# Nanobody design against Killer suppression protein HigA

Target, HigA from Alteromonas mediterranea: MNIQFISSELRELCNSKVNLENRFDTKTASILGRRLTQLAAAESLNEFSPEGSAPMKCSCDRNYSNLFKVPVGRDLNLTFTCDLTLASNDPNDWEKITSIKIEKIGSAKA

Starting nanobody, numbered sequentially along the chain: QVQLVESGGGSVQAGGSLRLSCAASGNIRSIKRMGWFRQGPGKEREGVASINLQFDVPYYTDSVKGRFTISQDNAKNTIYLQMNSLKPEDTAMYFCAGTKDAFKTELIPEDYDYWGRGTQVTVSS

Computed backbone of the complex, before any changes:
Amino acid sequence: MNIQFISSELRELCNSKVNLENRFDTKTASILGRRLTQLAAAESLNEFSPEGSAPMKCSCDRNYSNLFKVPVGRDLNLTFTCDLTLASNDPNDWEKITSIKIEKIGSAKA
Amino acid sequence: QVQLVESGGGSVQAGGSLRLSCAASGNIRSIKRMGWFRQGPGKEREGVASINLQFDVPYYTDSVKGRFTISQDNAKNTIYLQMNSLKPEDTAMYFCAGTKDAFKTELIPEDYDYWGRGTQVTVSS
């Protein structure tokens, strides 16, 4: 799957395990790197749906159907978007989502 | 400056096994993902497997899933390709490659910055 980032700063951060460890901690950096690598390796978002084959599951935002998140430990989410023309709350439509943009890594309690 | 050196190629009967190694040296901290490509006689270079070096996450093409395993030894700056249940179709020159971007998981040769000279694998029927 194609992975874009909202900024070059975020892309550079995510490409460096050391910088992730400095920003968060060793355990969080390991989980985050695995989440990003799993997303990048998948053909589409479908494998991360509730009924998908992957152990990592993503959820769609209640208000914005192009906005998704995956947990990073218990305190953080990795938040990402897809093209608005592919937006859907129905996980069956996620096989069409083959490109995403990473928006932020932030608190699970916004 | 990065140097990649493959080893472990050779000849084997169909159904057999081989283990390839690729040792990296030089300014290797820039390398975020390493992988294996192969080129058979009269064919285009194709991807086989890759691994995110920092998070130890592999990726495989469909033709080798379940038969090949990519791994790394961080202390030796070396990746391996364990090839089991080899078929005559696996006969190729195998190349080690590296890239600066961990998110280049698709095995596209143009996305890889560093290349080894290759090692020959021949599988006879």

All structures and binding outcomes here were computed by a model, and none was measured.

Candidate 1. The changes were K to H at position 32, V to Y at 57, Y to I at 59 and F to Q at 103. According to the model, they likely diminished binding relative to the starting design, the first template (the best design so far). K32 in CDR1 had grazed target N15, while V57 and Y59 in CDR2 lay against target T37 and A41. F103 in CDR3 had nestled among target F5, C14, N15 and L36. The variant could not be placed reliably. Polar glutamine may have suited that largely hydrophobic patch poorly, but no change was isolated.

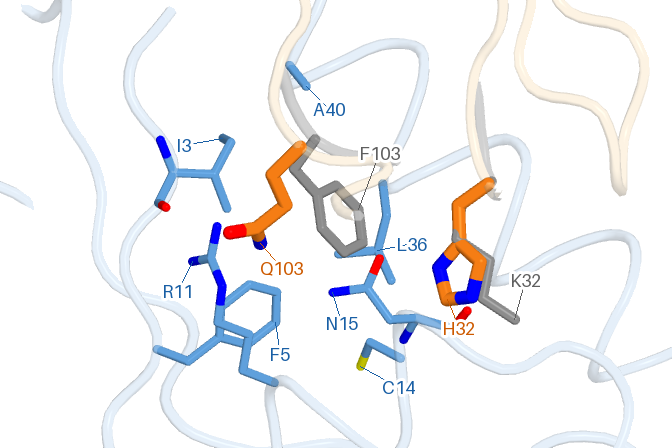
F to Q at 103 and K to H at 32, overlaid on the template's pose near target F5, C14, N15 and L36, with old side chains gray, new ones orange and target residues blue. In every panel, a dashed line is a polar contact in that particular model; the text counts only contacts that most of the models share.

Candidate 2. Changing V to M at position 57 made the predicted interaction stronger, and this became the template. Methionine kept valine's contact with target T37 and also reached R34, so a longer, flexible side chain seemed to cover this helix better. Elsewhere, binder E106 gained a hydrogen bond to the backbone of target M1, and binder D101 lost its salt bridge to target R11.

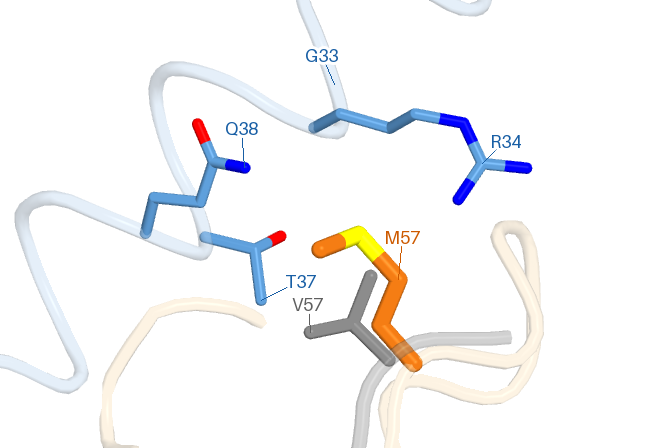
V to M at 57, beside target R34 and T37.

Candidate 3. With D to T at position 101 in CDR3, the variant was predicted to bind far less strongly than the template. D101 had only brushed target N15, too little to explain why no dependable pose emerged. Its earlier salt bridge to target R11 suggested that the negative charge mattered.

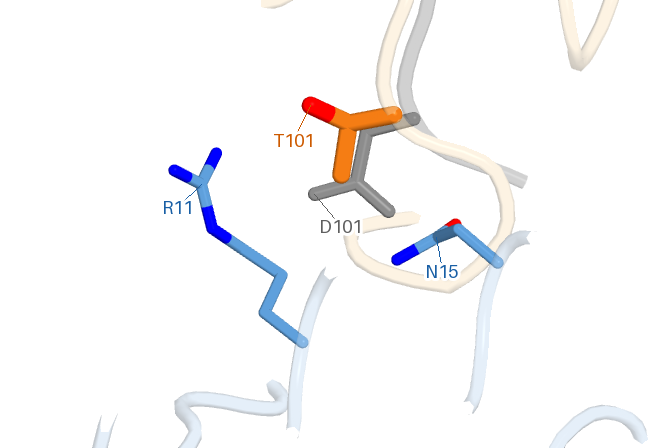
D to T at 101, near target R11 and N15.

Candidate 4. The model's estimate was that Y to F at position 59 weakened binding greatly. Tyrosine had made only marginal contact with target A41, yet removing its hydroxyl left the pose uncertain. The contacts did not explain this.

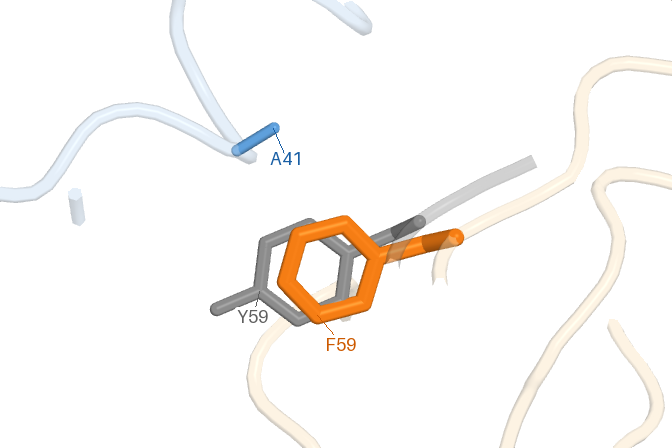
Y to F at 59, near target A41.

Candidate 5. For F to W at position 55 in CDR2, the computed effect on affinity was strongly beneficial, and the change was kept. Tryptophan retained phenylalanine's contacts with target K17, S30 and G33, added A29, and formed a backbone hydrogen bond to R34. The small side chains along this helix probably left room for a broader ring. Binder Q54 and E106 lost hydrogen bonds involving the backbone at target K17 and M1, respectively.

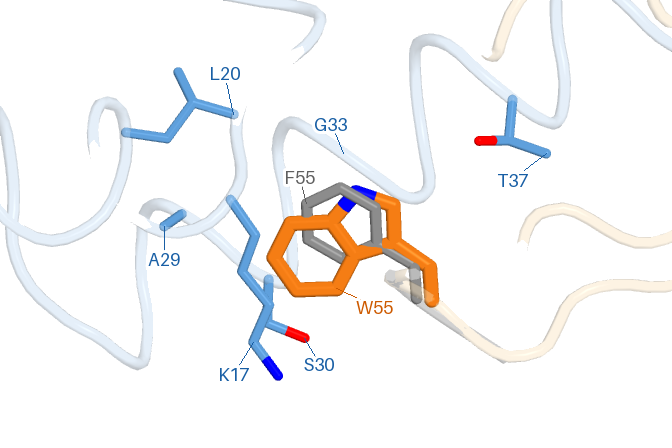
F to W at 55, among target K17, A29, S30 and G33.

Candidate 6. The binder carrying Y to V at position 59 showed a large loss of predicted affinity against the template. Tyrosine's slight touch on target A41 gave way to an unresolved pose. Like phenylalanine, the smaller, branched valine could not stand in for it, for reasons the contacts left unclear.

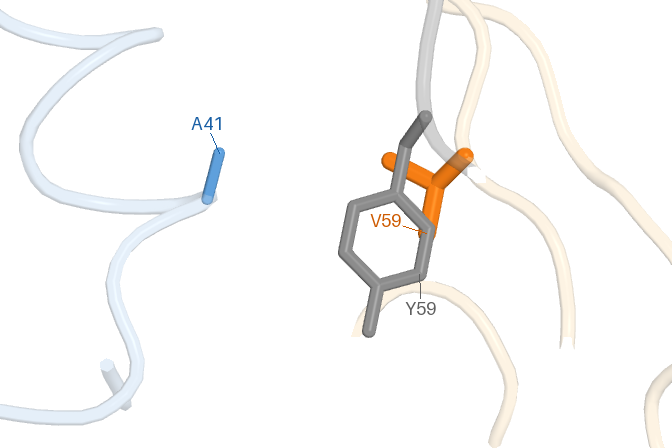
Y to V at 59, near target A41.

Candidate 7. By the model's account, F to L at position 103 likely had little effect on binding, and the template stayed. Leucine kept the contacts with target F5, L36 and A40 but gave up C14 and N15. Hydrophobic bulk apparently mattered more here than an aromatic ring.

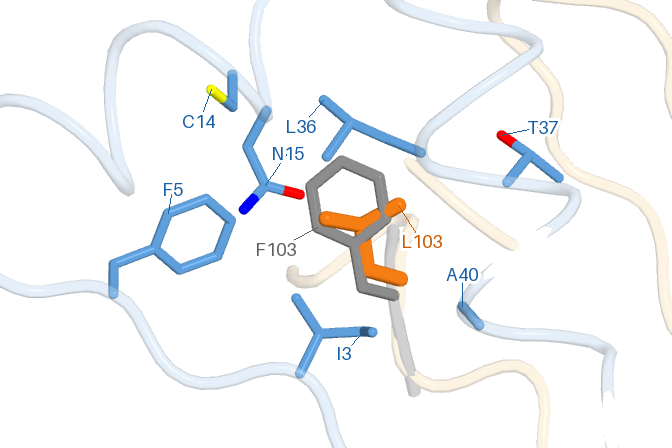
F to L at 103, among target F5, C14, N15, L36 and A40.

Candidate 8. Changing Q to N at position 54, T to N at 99, F to L at 103 and E to S at 110 made the modelled interaction stronger, and all four were carried forward. In CDR2, the shorter N54 still lay against target K17 and hydrogen-bonded to the N15 backbone, but lost glutamine's bond to the K17 backbone. L103 sat as in candidate 7, and binder D101 gained a hydrogen bond to target N15. CDR3 positions 99 and 110 had no lasting target contact before or after. Leucine alone had been neutral, so the gain presumably involved the other changes, though none could be singled out.

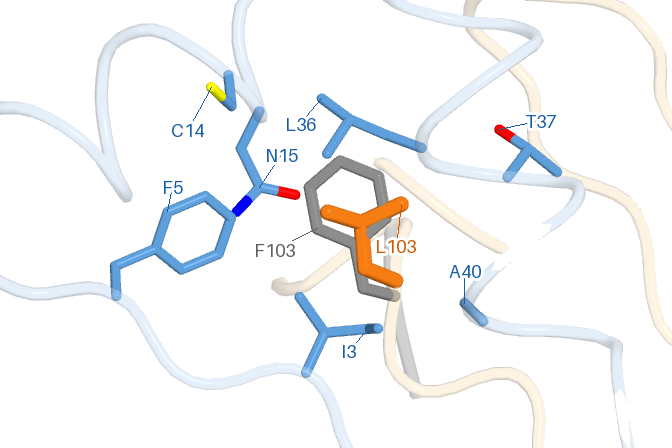
F to L at 103, near target F5, L36 and A40.

Candidate 9. The variant with T to A at position 105 in CDR3 was expected to bind much less strongly than the template. Threonine had rested on target A40 and A41. Alanine held no stable contact and the pose shifted, suggesting that threonine helped seat the loop.

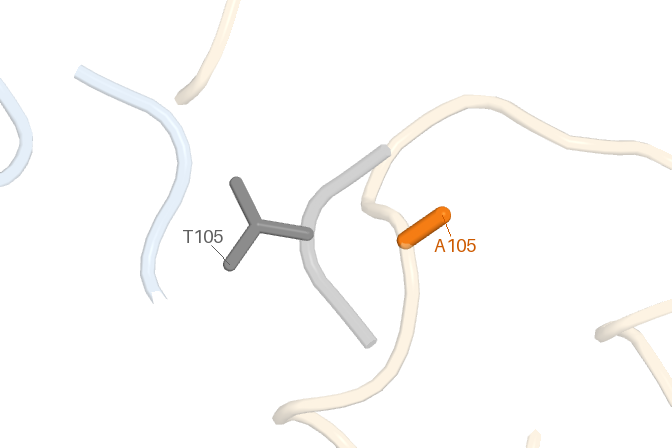
T to A at 105, with the previous binder overlaid on the new pose and no target residue near enough to draw.

Candidate 10. The prediction was that A to E at position 102 in CDR3 weakened binding sharply. Alanine's backbone had hydrogen-bonded to target N15, whereas the variant found no convincing pose. A long, charged side chain may not have fitted where the main chain approached the target so closely.

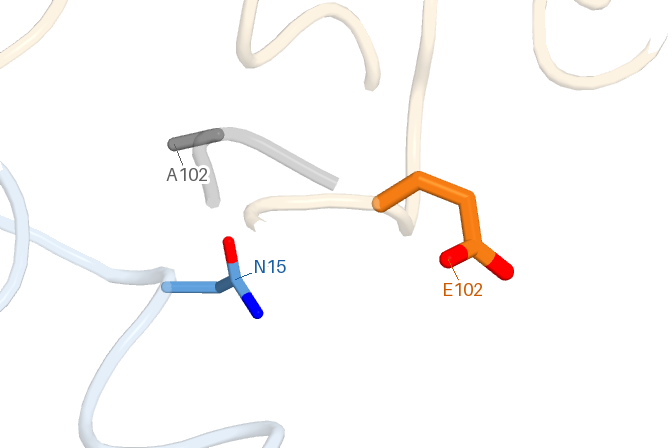
A to E at 102, overlaid on the template's pose beside target N15.

Candidate 11. For M to D at position 57, the predicted effect on affinity was strongly detrimental. Methionine had lain against target R34 and T37, and with aspartate the pose became doubtful. Although a nearby arginine might invite an acidic partner, this site seemed to reward nonpolar reach instead.

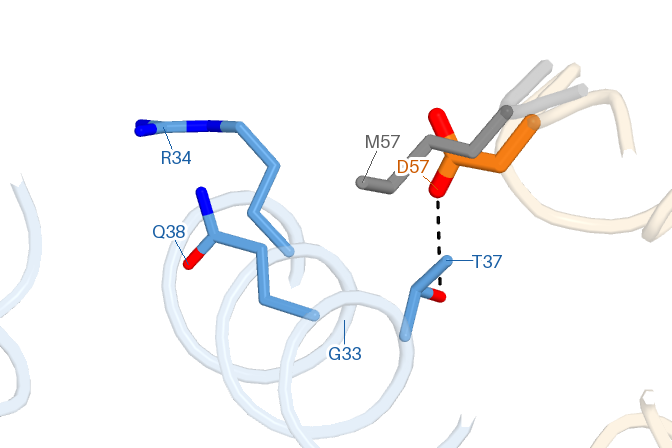
M to D at 57, beside target R34 and T37.

Candidate 12. Compared with the template, the binder carrying Y to G at position 59 showed a loss of computed affinity. Tyrosine's contact with target A41 disappeared. CDR3 also rearranged its contacts: L103 reached target C14 and N15, E106 met A41, and T105 left A40 and A41. The loss was milder than with phenylalanine or valine on earlier templates, so side-chain size alone did not account for this position.

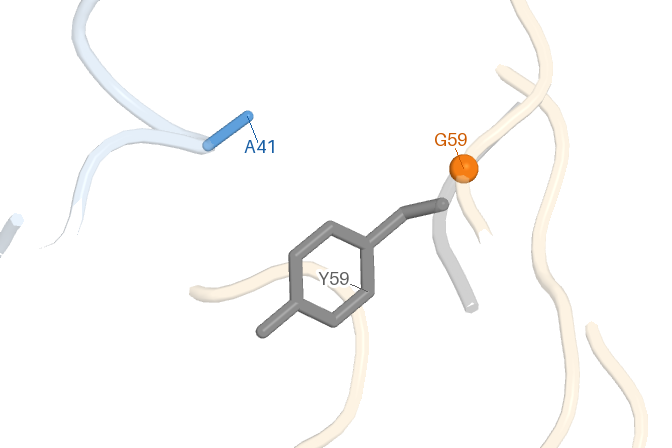
Y to G at 59, near target A41.

Candidate 13. From what the model said, T to D at position 105 likely diminished binding severely. Threonine had contacted target A40 and A41, and the variant had no trustworthy pose. Those alanines offered a carboxylate no partner, and together with candidate 9 this suggested that the site needed some bulk without negative charge.

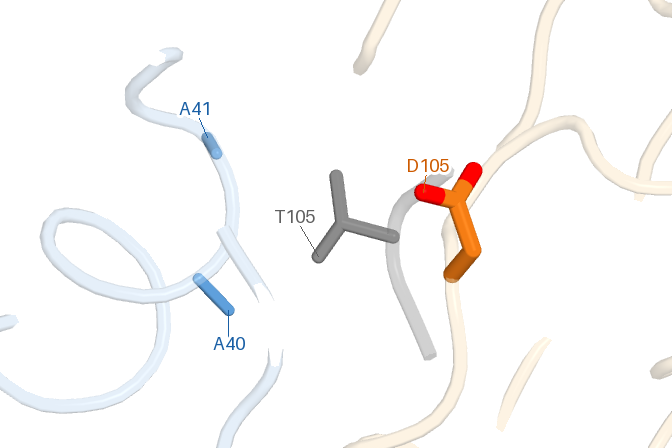
T to D at 105, overlaid on the template's pose beside target A40 and A41.

Candidate 14. Changing R to K at position 33 in CDR1 made the predicted interaction stronger, giving a new template. Arginine had skimmed target T37, while lysine kept the charge but made no persistent contact. Binder L103 gained target C14 and N15, E106 gained A41, and T105 eased off A40 and A41. The same rearrangement had accompanied a loss in candidate 12, so it did not by itself explain the gain.

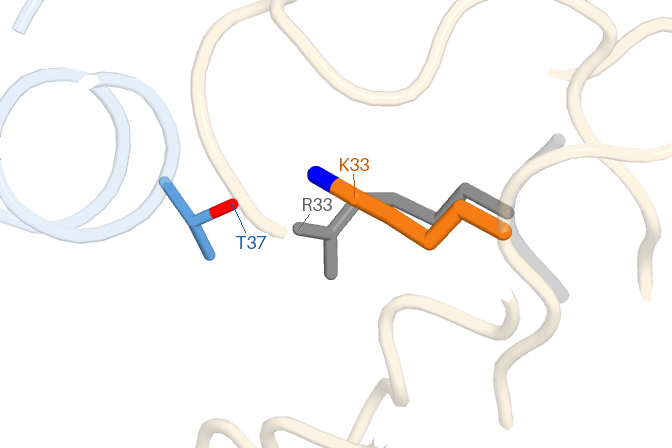
R to K at 33, near target T37.

Candidate 15. With N to K at position 54, Y to V at 59, A to E at 102 and L to F at 103, the variant was modelled as binding far less strongly than the template. N54 and A102 had hydrogen-bonded to target N15, Y59 had contacted A41, and L103 had filled the patch around F5 and L36. The variant could not be positioned with confidence. V59 and E102 had each fared badly alone, and lysine may have been repelled by target K17, but their shares could not be separated.

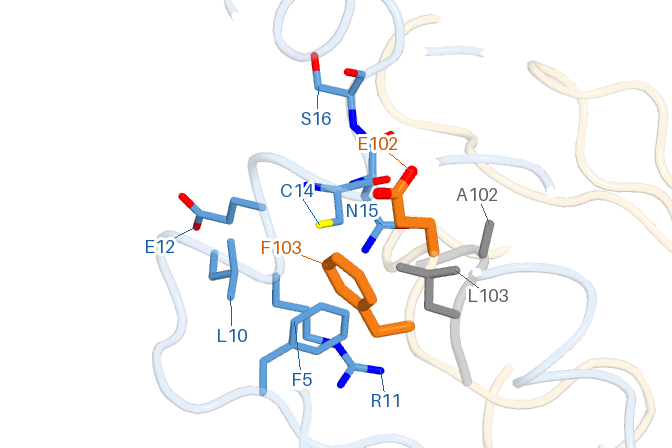
L to F at 103 and A to E at 102, overlaid on the template's pose near target F5, R11, C14 and N15.

Candidate 16. The model estimated that N to L at position 52, N to E at 54, L to N at 103 and T to S at 105 together weakened binding greatly. N52 in CDR2 had hydrogen-bonded to target T37, which leucine's side chain could not do. N54 had bonded to the target N15 backbone, L103 had occupied the hydrophobic patch, and T105 had grazed target M1, N2 and A40. No credible pose remained. Removing a hydrogen bond and making position 103 polar were plausible causes, neither tested alone.

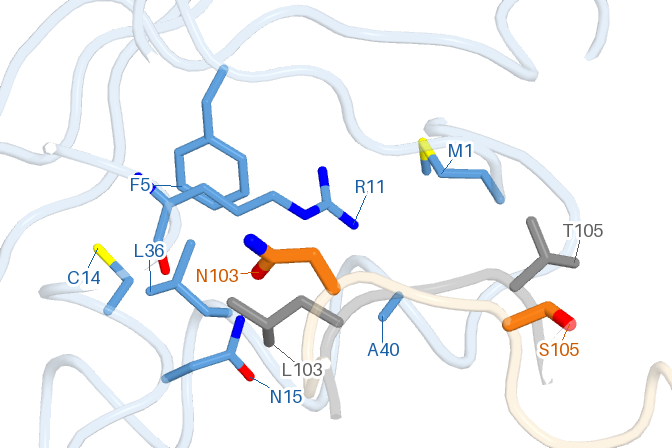
L to N at 103 and T to S at 105, overlaid on the template's pose near target M1, F5, L36 and A40.

The best design overall was candidate 14, with a confidently modelled interface and far stronger predicted binding than the start: QVQLVESGGGSVQAGGSLRLSCAASGNIRSIKKMGWFRQGPGKEREGVASINLNWDMPYYTDSVKGRFTISQDNAKNTIYLQMNSLKPEDTAMYFCAGNKDALKTELIPSDYDYWGRGTQVTVSS

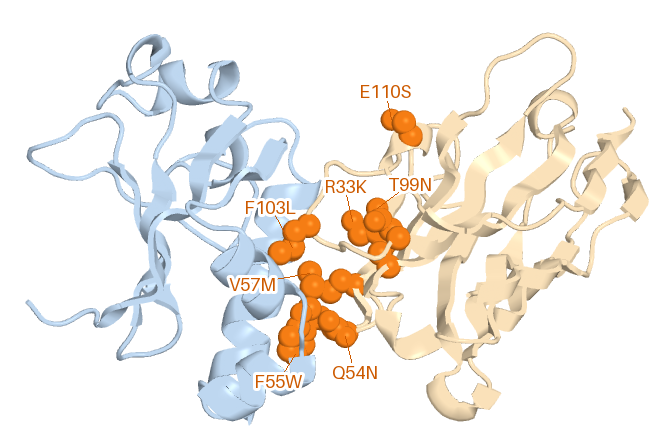
The final complex, with the target pale blue, the binder pale orange and side chains differing from the start as orange spheres.

The predictions favored an interface carried by CDR2 and CDR3. In CDR2, they favored a broad tryptophan at 55 over target A29, S30 and G33, and a long, nonpolar methionine at 57 against R34 and T37. Amides at 52 and 54 supplied hydrogen bonds to target T37 and N15, and tyrosine at 59, by target A41, outperformed every replacement tried.

In CDR3, they favored aspartate at 101 for target R11 and N15, a small alanine at 102, and leucine or phenylalanine at 103 for the patch of target F5, C14 and L36. Threonine at 105 and, in CDR1, lysine at 33 were preferred despite little final contact. The changes to avoid were acidic side chains at 57, 102 or 105, alanine at 105, replacement of Y59 or D101, and probably polar residues at 103, which were tried only in combination.